Start with a phenylalanine on the target. It sits among other greasy side chains, with acidic residues close by, so a binder has to satisfy both kinds of surface. The target is a DUF4240 domain-containing protein from Acinetobacter, possibly one domain of the full protein.

Target sequence: MNYEIKNSYFHKIIRDQKFSEFSEVRYSCFLILDYLIVAGRDLEVSFSFDELRENIDQKISDEDFITSVFYLTREDIKILDQGFSAWKAVEDRYVEVRKEKVLRMINSKQFSHPYTGIELTEDQFFEEVIPFFAVTKYFLDHKNDSI

That phenylalanine is F126. Around it lie I106, F84 and P131, with F49, I66 and F70 further along. The acids are E122, D123 and E127 on one side, D62 and E63 on the other.

The binder is a 72-residue minibinder built from three helices.

Starting template: MSRERRRERERELPKRIESVIELMEEFAERARRAGPRSWIMGALYIHALANEYDDDELFRKAVSYVREVRRR

Co-folded model of the target and the binder:
């Protein structure tokens, strides 16, 4: 793995991560960060999991990639926020659903569509409630800062 | 209405670390049995759950479970 660490605020934070045993995860974090610096232009931009995956080195394993995305959502990193959305017919768009509500439904194993209240199977719920990722204000404020 | 609101409160996320780990393992088991799409969703939920508690040990556990599930 040959990655030249850039001189920026967030590259330093990822370089100095406390989970040194996860070198492939760190490499993936660097690649995602490089993509987000270009593509994450404002708070209105969101990314699907697949969109992030397609723009990153395909040699990175799916498990290391998933881990790296969620590493960037950690409170001590806070480059990304992770959310869930579902189709809201009255607004004719996908609307964010509170993460706690989604996780509680999964914990209770009682699934319903967040906006219609219609009972769903587990598989239907996973099809209707879509994860997304968005850059944070903290990221936008510092993404062009150098060490 | 009030019963549904009461039921939602009664289904709050686990507070104990052991209970959180059990839930993460349940997600991992479902991902192992399902096809690639369910694996990805399972992995996403394992990590989302772990991050809800902002705990380094849970993060390490999430990494371990996701890697173990993928090998199947």
């Amino acid at each position: 793995m040959n990655y030249e660490i850039k001189n920026s605020y967030f590259h330093k934070i990822i370089r100095d991560q406390k989970f040194s045993e996860f070198s492939e995860v760190r490499y993936s974090c660097f690649l995602i960060l490089d993509y987000l610096i270009v593509a994450g232009r404002d708070l209105e931009v969101s990314f699907s999991f697949d969109e992030l995956r397609e723009n990153i080195d395909q040699k990175i394993s799916d498990e290391d990639f998933i881990t790296s995305v969620f590493y960037l959502t950690r409170e001590d990193i806070k480059i990304l926020d992770q959310g869930f959305s579902a189709w809201k017919a009255v607004e004719d768009r996908y609307v964010e659903v509170r993460k706690e509500k989604v996780l509680r439904m999964i914990n209770s194993k009682q699934f319903s569509h967040p906006y219609t209240g219609i009972e769903l199977t587990e598989d239907q719920f996973f099809e209707e409630v879509i994860p997304f990722f968005a850059v944070t204000k903290y990221f936008l404020d510092h993404k062009n800062d150098s060490i | 209405m009030s019963r549904e609101r009461r039921r939602e409160r009664e289904r709050e996320l686990p507070k104990r670390i052991e209970s959180v780990i059990e839930l993460m393992e349940e997600f991992a088991e479902r991902a192992r049995r399902a096809g690639p799409r369910s694996w990805i969703m399972g992995a996403l939920y394992i990590h989302a759950l772990a991050n809800e508690y902002d705990d380094d040990e849970l993060f390490r556990k999430a990494v371990s479970y996701v890697r173990e599930v993928r090998r199947r």

Every structure here is modelled, and every verdict on binding comes from a computed estimate of the interface, not from an experiment.

## Candidate 1: L13F/L23T/Y45N

Provided L13F/L23T/Y45N is present, the binder's hold on the target is predicted to loosen. In the template, Y45 on the middle helix packs against target F84, I106 and F126; N45 keeps only F126. On the first helix, F13 loses L13's contacts with L103 and R104, while T23 trades packing on N107 for an H-bond to K109. A small polar side chain probably suits the greasy pocket poorly, but the three mutations aren't separated. The template stays.

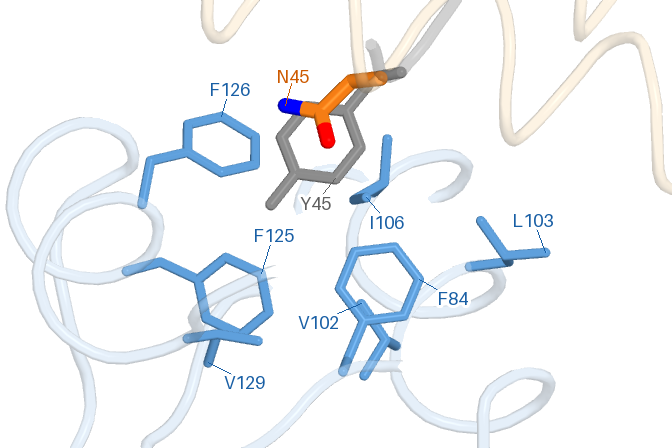
Y45N close up, with the old side chain in gray, the new one in orange and target residues including F84, I106 and F126 in blue. Here and below, any dashes link polar atoms that lie close in one sampled model; the text follows the consensus of the predictions, so the two can differ.

## Candidate 2: L49F

The binding outcome for L49F, with the template as the point of comparison, is a large predicted loss. L49, on the middle helix, only grazes target L103. With F49 the model gives no pose we can trust, so there are no new contacts to read. Phenylalanine's extra bulk may be hard to fit here, but that is a guess. The template stays.

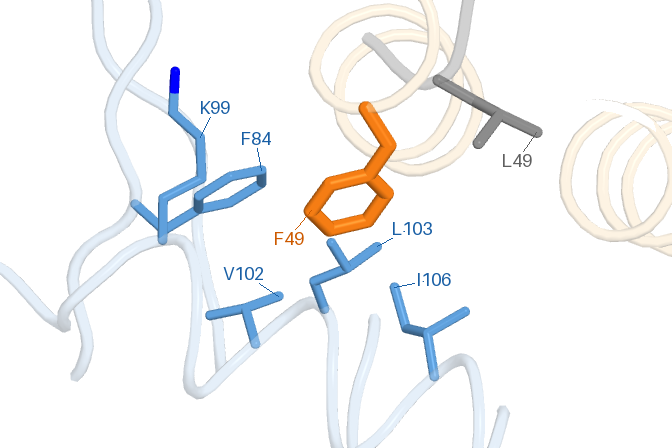
L49F close up, near target L103 and I106.

## Candidate 3: R70A

Bearing the R70A substitution, the binder is predicted to bind the target much more strongly. R70, near the end of the third helix, forms salt bridges with target D62 and E63. A70 gives those up and keeps only light packing on E63, while L44 gains I66. The contacts alone don't explain so large a gain; perhaps holding a long charged chain here costs more than its salt bridges repay. R70A joins the template.

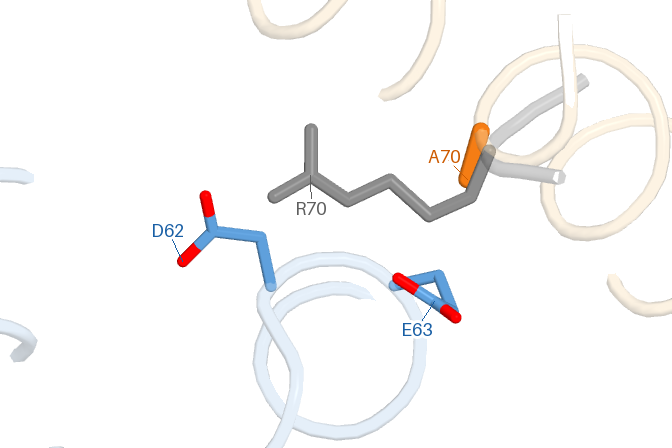
R70A close up, beside target D62 and E63.

## Candidate 4: S19R

Think of S19R as a steep predicted downgrade to binding. S19, on the first helix, has no steady contact with the target. R19 gains H-bonds to both the side chain and the backbone of N107, yet the whole pose shifts and L13 comes away from L103. The likely culprit is size: a long side chain where a tiny one sat. The template stays.

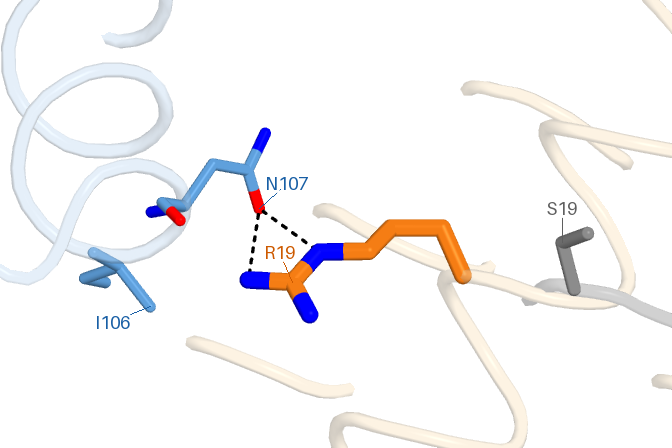
S19R close up, by target I106 and N107.

## Candidate 5: I40T

Provided I40T is present, the binder's hold on the target is predicted to loosen badly. I40, on the middle helix, packs against target F49. With T40 no reliable pose emerges. Threonine is smaller and more polar, so it probably offers F49 a poorer greasy partner. The template stays.

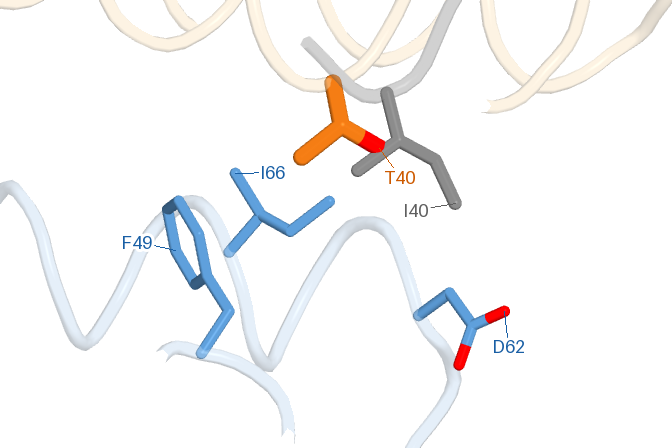
I40T close up, facing target F49, D62 and I66.

## Candidate 6: M41R/A43L/H47N

The binding outcome for M41R/A43L/H47N, with the template as the point of comparison, is a predicted gain. All three sit on the middle helix. M41 packs on target F126 and P131; R41 keeps P131, adds a salt bridge with E127 and H-bonds to the backbone of F126. A43 barely meets I66, whereas L43 packs on it. H47 leans on T67 and F70 and H-bonds to T67; N47 keeps F70 and H-bonds to T73 and Q82. The pose shifts too, and R30 picks up a salt bridge with D123. Charge meeting charge and grease meeting grease is a fair reading, though no single mutation can claim the gain. All three join the template.

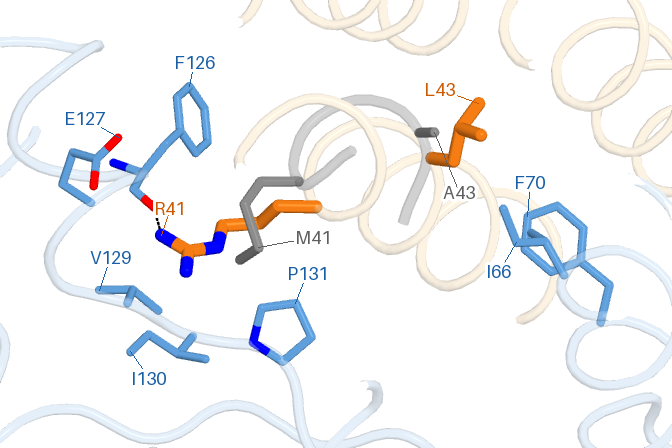
M41R and A43L close up, with target I66, F126, E127 and P131.

## Candidate 7: G42L/Y45F/R67K

Bearing the G42L/Y45F/R67K substitutions, the binder is predicted to bind the target more strongly. G42 touches nothing steadily; L42 packs on target F126. Y45 loses its H-bond to the backbone of V129 on becoming F45, but still packs on F84, I106, F126 and P131, and now on V129. On the third helix, K67 drops R67's salt bridge with E21 and keeps its packing on E63. More nonpolar surface around F126 may help, though the mutations arrive together. All three join the template.

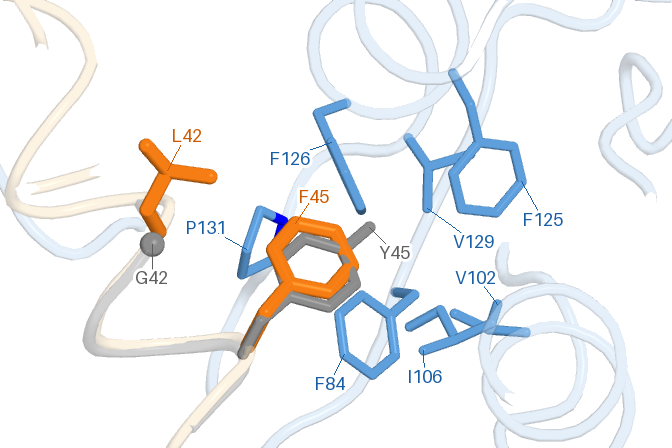
Y45F and G42L close up, around target F84, I106, F126 and V129.

## Candidate 8: L49R/V66I/A70P

Think of L49R/V66I/A70P as a steep predicted downgrade to binding. R49 gains an H-bond to target N107. I66 keeps V66's packing on E63, I66 and F70 and adds T67. P70, however, loses A70's contact with E63, and V63 lets go of T67. Proline generally fits poorly within a helix, which makes A70P a suspect, not a proven cause. The template stays.

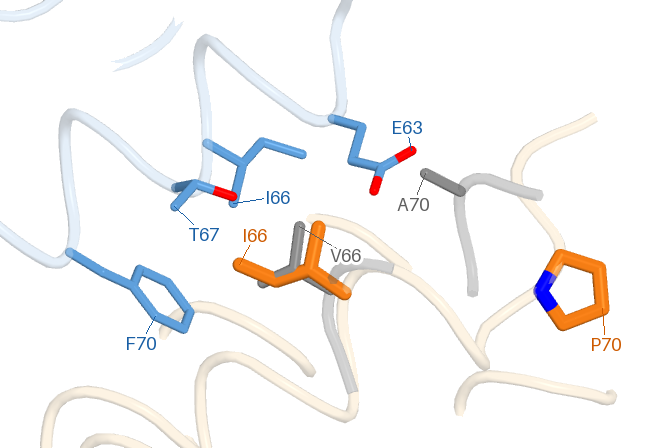
V66I and A70P close up, with target E63, I66, T67 and F70.

## Candidate 9: R30Y/L44M/A70I

Provided R30Y/L44M/A70I is present, the binder's hold on the target is predicted to loosen badly. R30, on the first helix, forms salt bridges with target E122 and D123; uncharged Y30 can only pack on E122. M44 keeps all of L44's contacts, and I70 even adds packing on D62. The lost charge pairing is the plainest change, but the trial can't isolate it. The template stays.

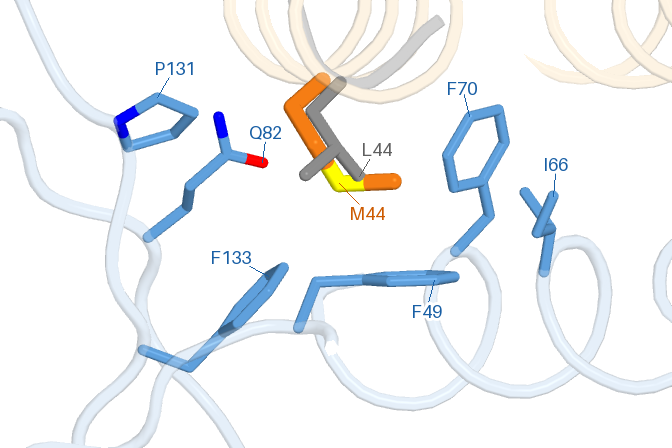
L44M close up, among target F49, Q82, P131 and F133.

## Candidate 10: R9D/N47K/A62L

The binding outcome for R9D/N47K/A62L, with the template as the point of comparison, is a large predicted loss. R9 makes no steady contact, N47 packs on target F70 and H-bonds to T73 and Q82, and A62 packs on F70. The mutated binder has no dependable pose, so the contacts can't say which change matters. Longer side chains at 47 and 62 may crowd F70. The template stays.

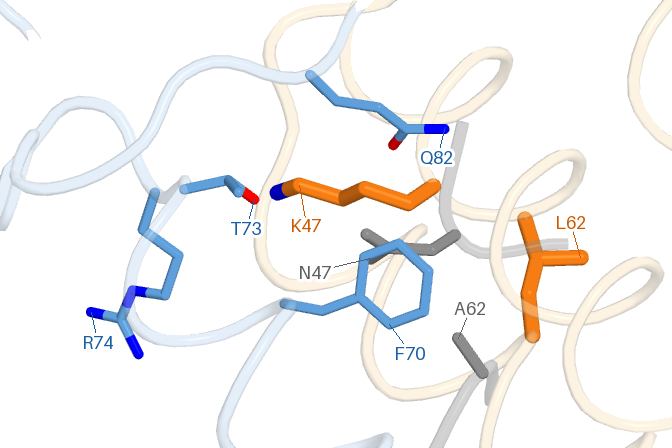
N47K and A62L close up, near target F70, T73 and Q82.

## Candidate 11: R9N

Bearing the R9N substitution, the binder is predicted to bind the target with roughly unchanged strength. R9 sits early in the first helix without a steady contact, and N9 just grazes target R104. L49 gains packing on L103. A position at the margin has little to lose. The template stays.

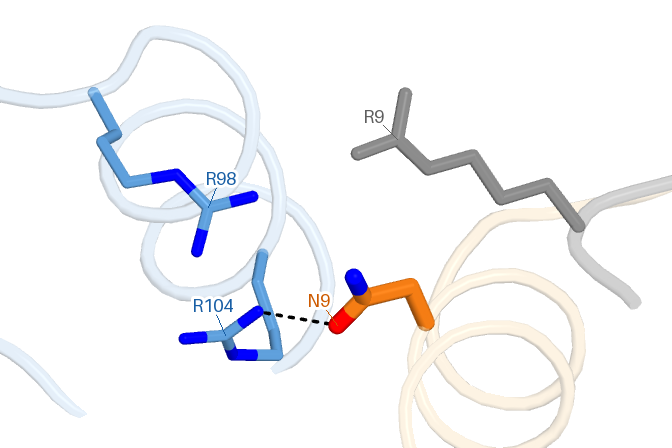
R9N close up, with the old binder laid onto the new pose near target R98 and R104.

## Candidate 12: I40Y/A48N/D54L

Think of I40Y/A48N/D54L as a steep predicted downgrade to binding. Y40 keeps target F49 but loses I66. N48 still packs on F84, and L54, in the loop, packs on E75 and D76. Elsewhere, R41 loses its H-bond to the backbone of F126, and F45 loses P131. Bulkier side chains at 40 and 48 may disturb the fit, but the blame stays shared. The template stays.

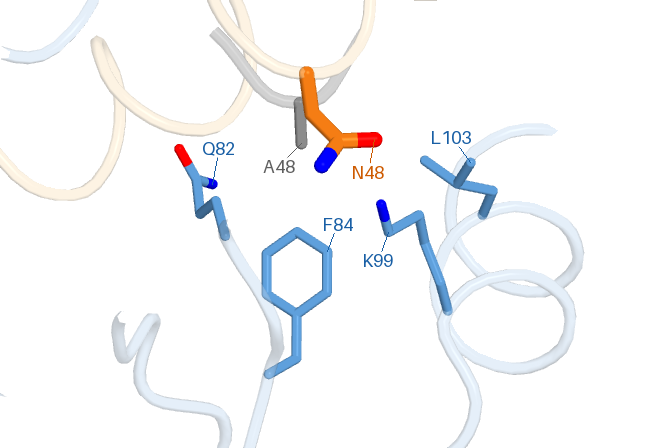
A48N close up, by target Q82, F84 and L103.

## Candidate 13: N51H

Provided N51H is present, the binder's hold on the target is predicted to stay about the same. N51, late in the middle helix, H-bonds to target T73. H51 keeps that bond and adds packing on T73 and R74. Both side chains are polar, which probably explains the easy swap. The template stays.

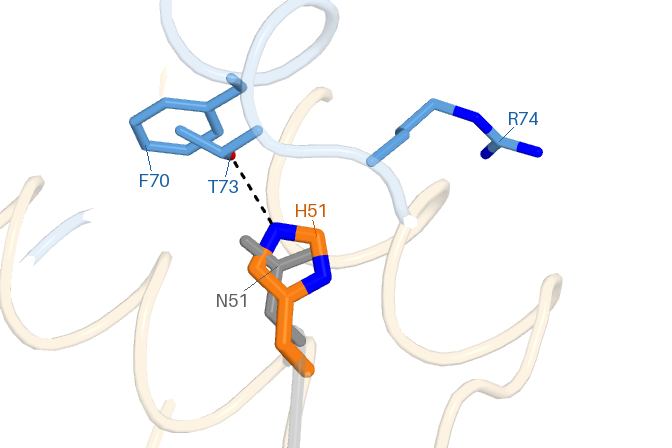
N51H close up, beside target T73 and R74.

## Candidate 14: F27L/R30K/R72A

The binding outcome for F27L/R30K/R72A, with the template as the point of comparison, is a predicted wash. L27 keeps F27's packing on target I106 and F126. K30 keeps the salt bridge with D123 but not the one with E122. Residue 72 makes no steady contact either way. Greasy stays greasy and positive stays positive, which fits the small effect. The template stays.

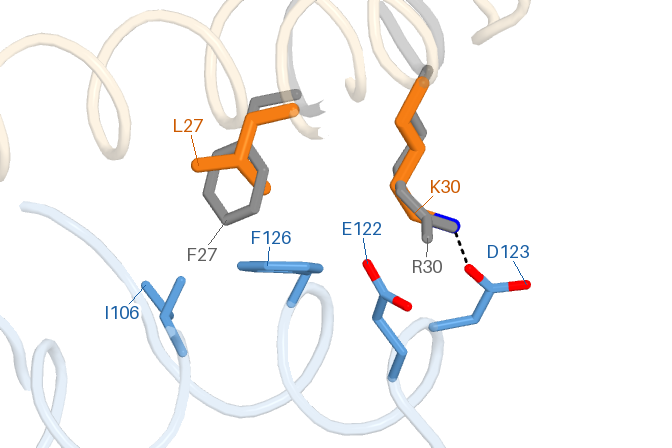
R30K and F27L close up, with target I106, E122, D123 and F126.

## Candidate 15: L43Y

Bearing the L43Y substitution, the binder is predicted to bind the target far less strongly. L43 packs on target I66; Y43 loses that and only brushes F70. R71 also drops its salt bridge with E63. New contacts from E12, L13 and P14 don't make up for it. The larger, more polar ring probably doesn't fit where leucine does. The template stays.

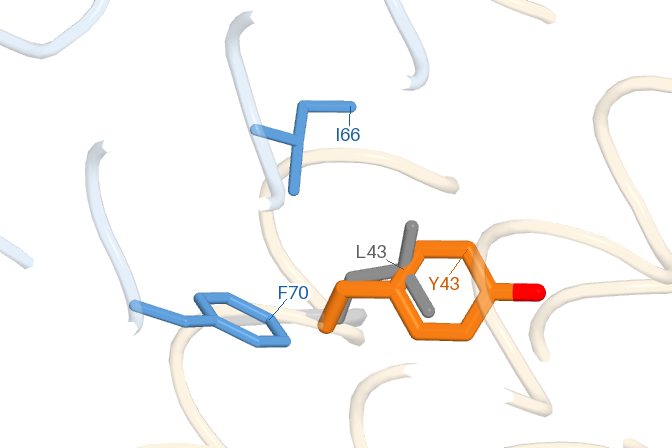
L43Y close up, between target I66 and F70.

## Candidate 16: R9E/L44Y/V63A

Think of R9E/L44Y/V63A as a steep predicted downgrade to binding. Y44 keeps L44's packing on target F49, P131 and F133, and gains an H-bond to the backbone of F49. A63 hardly reaches T67, which V63 packs against, and E9 makes no steady contact. F45 also loses P131. Tyrosine's bulk may strain a tight greasy site, but V63A could contribute. The template stays.

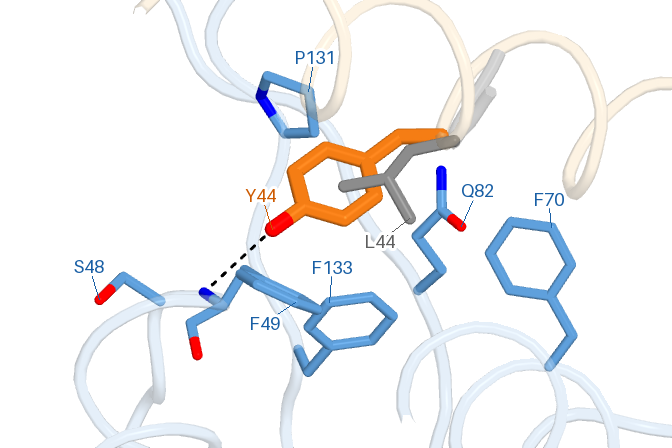
L44Y close up, among target F49, Q82, P131 and F133.

## Candidate 17: A70R

Provided A70R is present, the binder's hold on the target is predicted to loosen. R70 packs on target E63, as A70 does, but forms no salt bridge. L23 loses N107 and R71 loses its salt bridge with E63. This puts back the arginine that candidate 3 removes, and again alanine comes out ahead. The template stays.

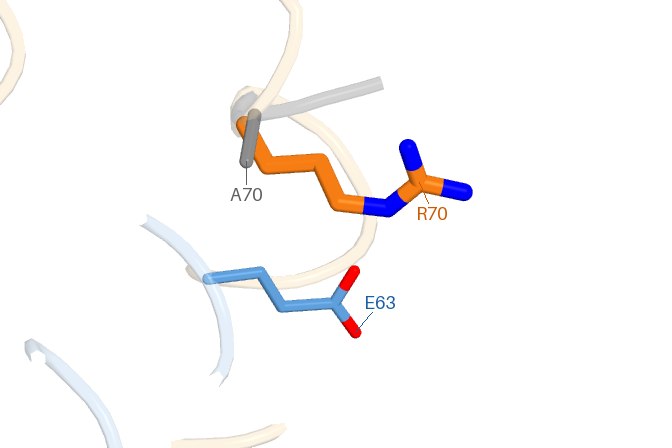
A70R close up, beside target E63.

## What this target wants

The overall best is the template from candidate 7, predicted to bind far more strongly than the start.

Final design: MSRERRRERERELPKRIESVIELMEEFAERARRAGPRSWIRLLLFINALANEYDDDELFRKAVSYVKEVARR

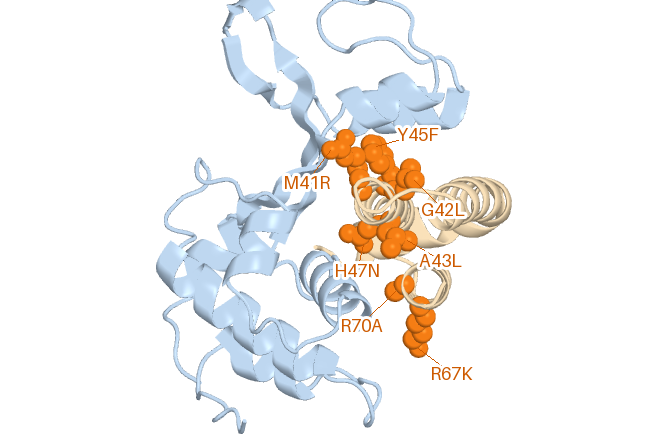
The whole final complex, target in pale blue and binder in pale orange, with side chains that differ from the start as orange spheres.

The predictions favor a greasy middle helix: isoleucine at 40 against F49 and I66, leucine at 43 against I66, leucine at 44 against F49, P131 and F133, and phenylalanine at 45 in the pocket around F126. The single mutations make the case best at 40 and 43; at 44 and 45 it rests on combinations. Leucine at 42 and arginine at 41 look helpful, but are never tested alone.

On the first helix, keep a positive charge at 30 facing E122 and D123, and a nonpolar side chain at 27. Asparagine at 47 and a polar residue at 51 suit the T73 edge.

Keep 70 small: arginine there does worse than alanine in both direct comparisons, despite the acids nearby. Avoid bulk at 19 and 49, and be wary of it at 48 and 62, where the evidence is mixed with other changes. The broader lesson is that a new H-bond or salt bridge doesn't guarantee a better predicted binder; the fit around it has to survive.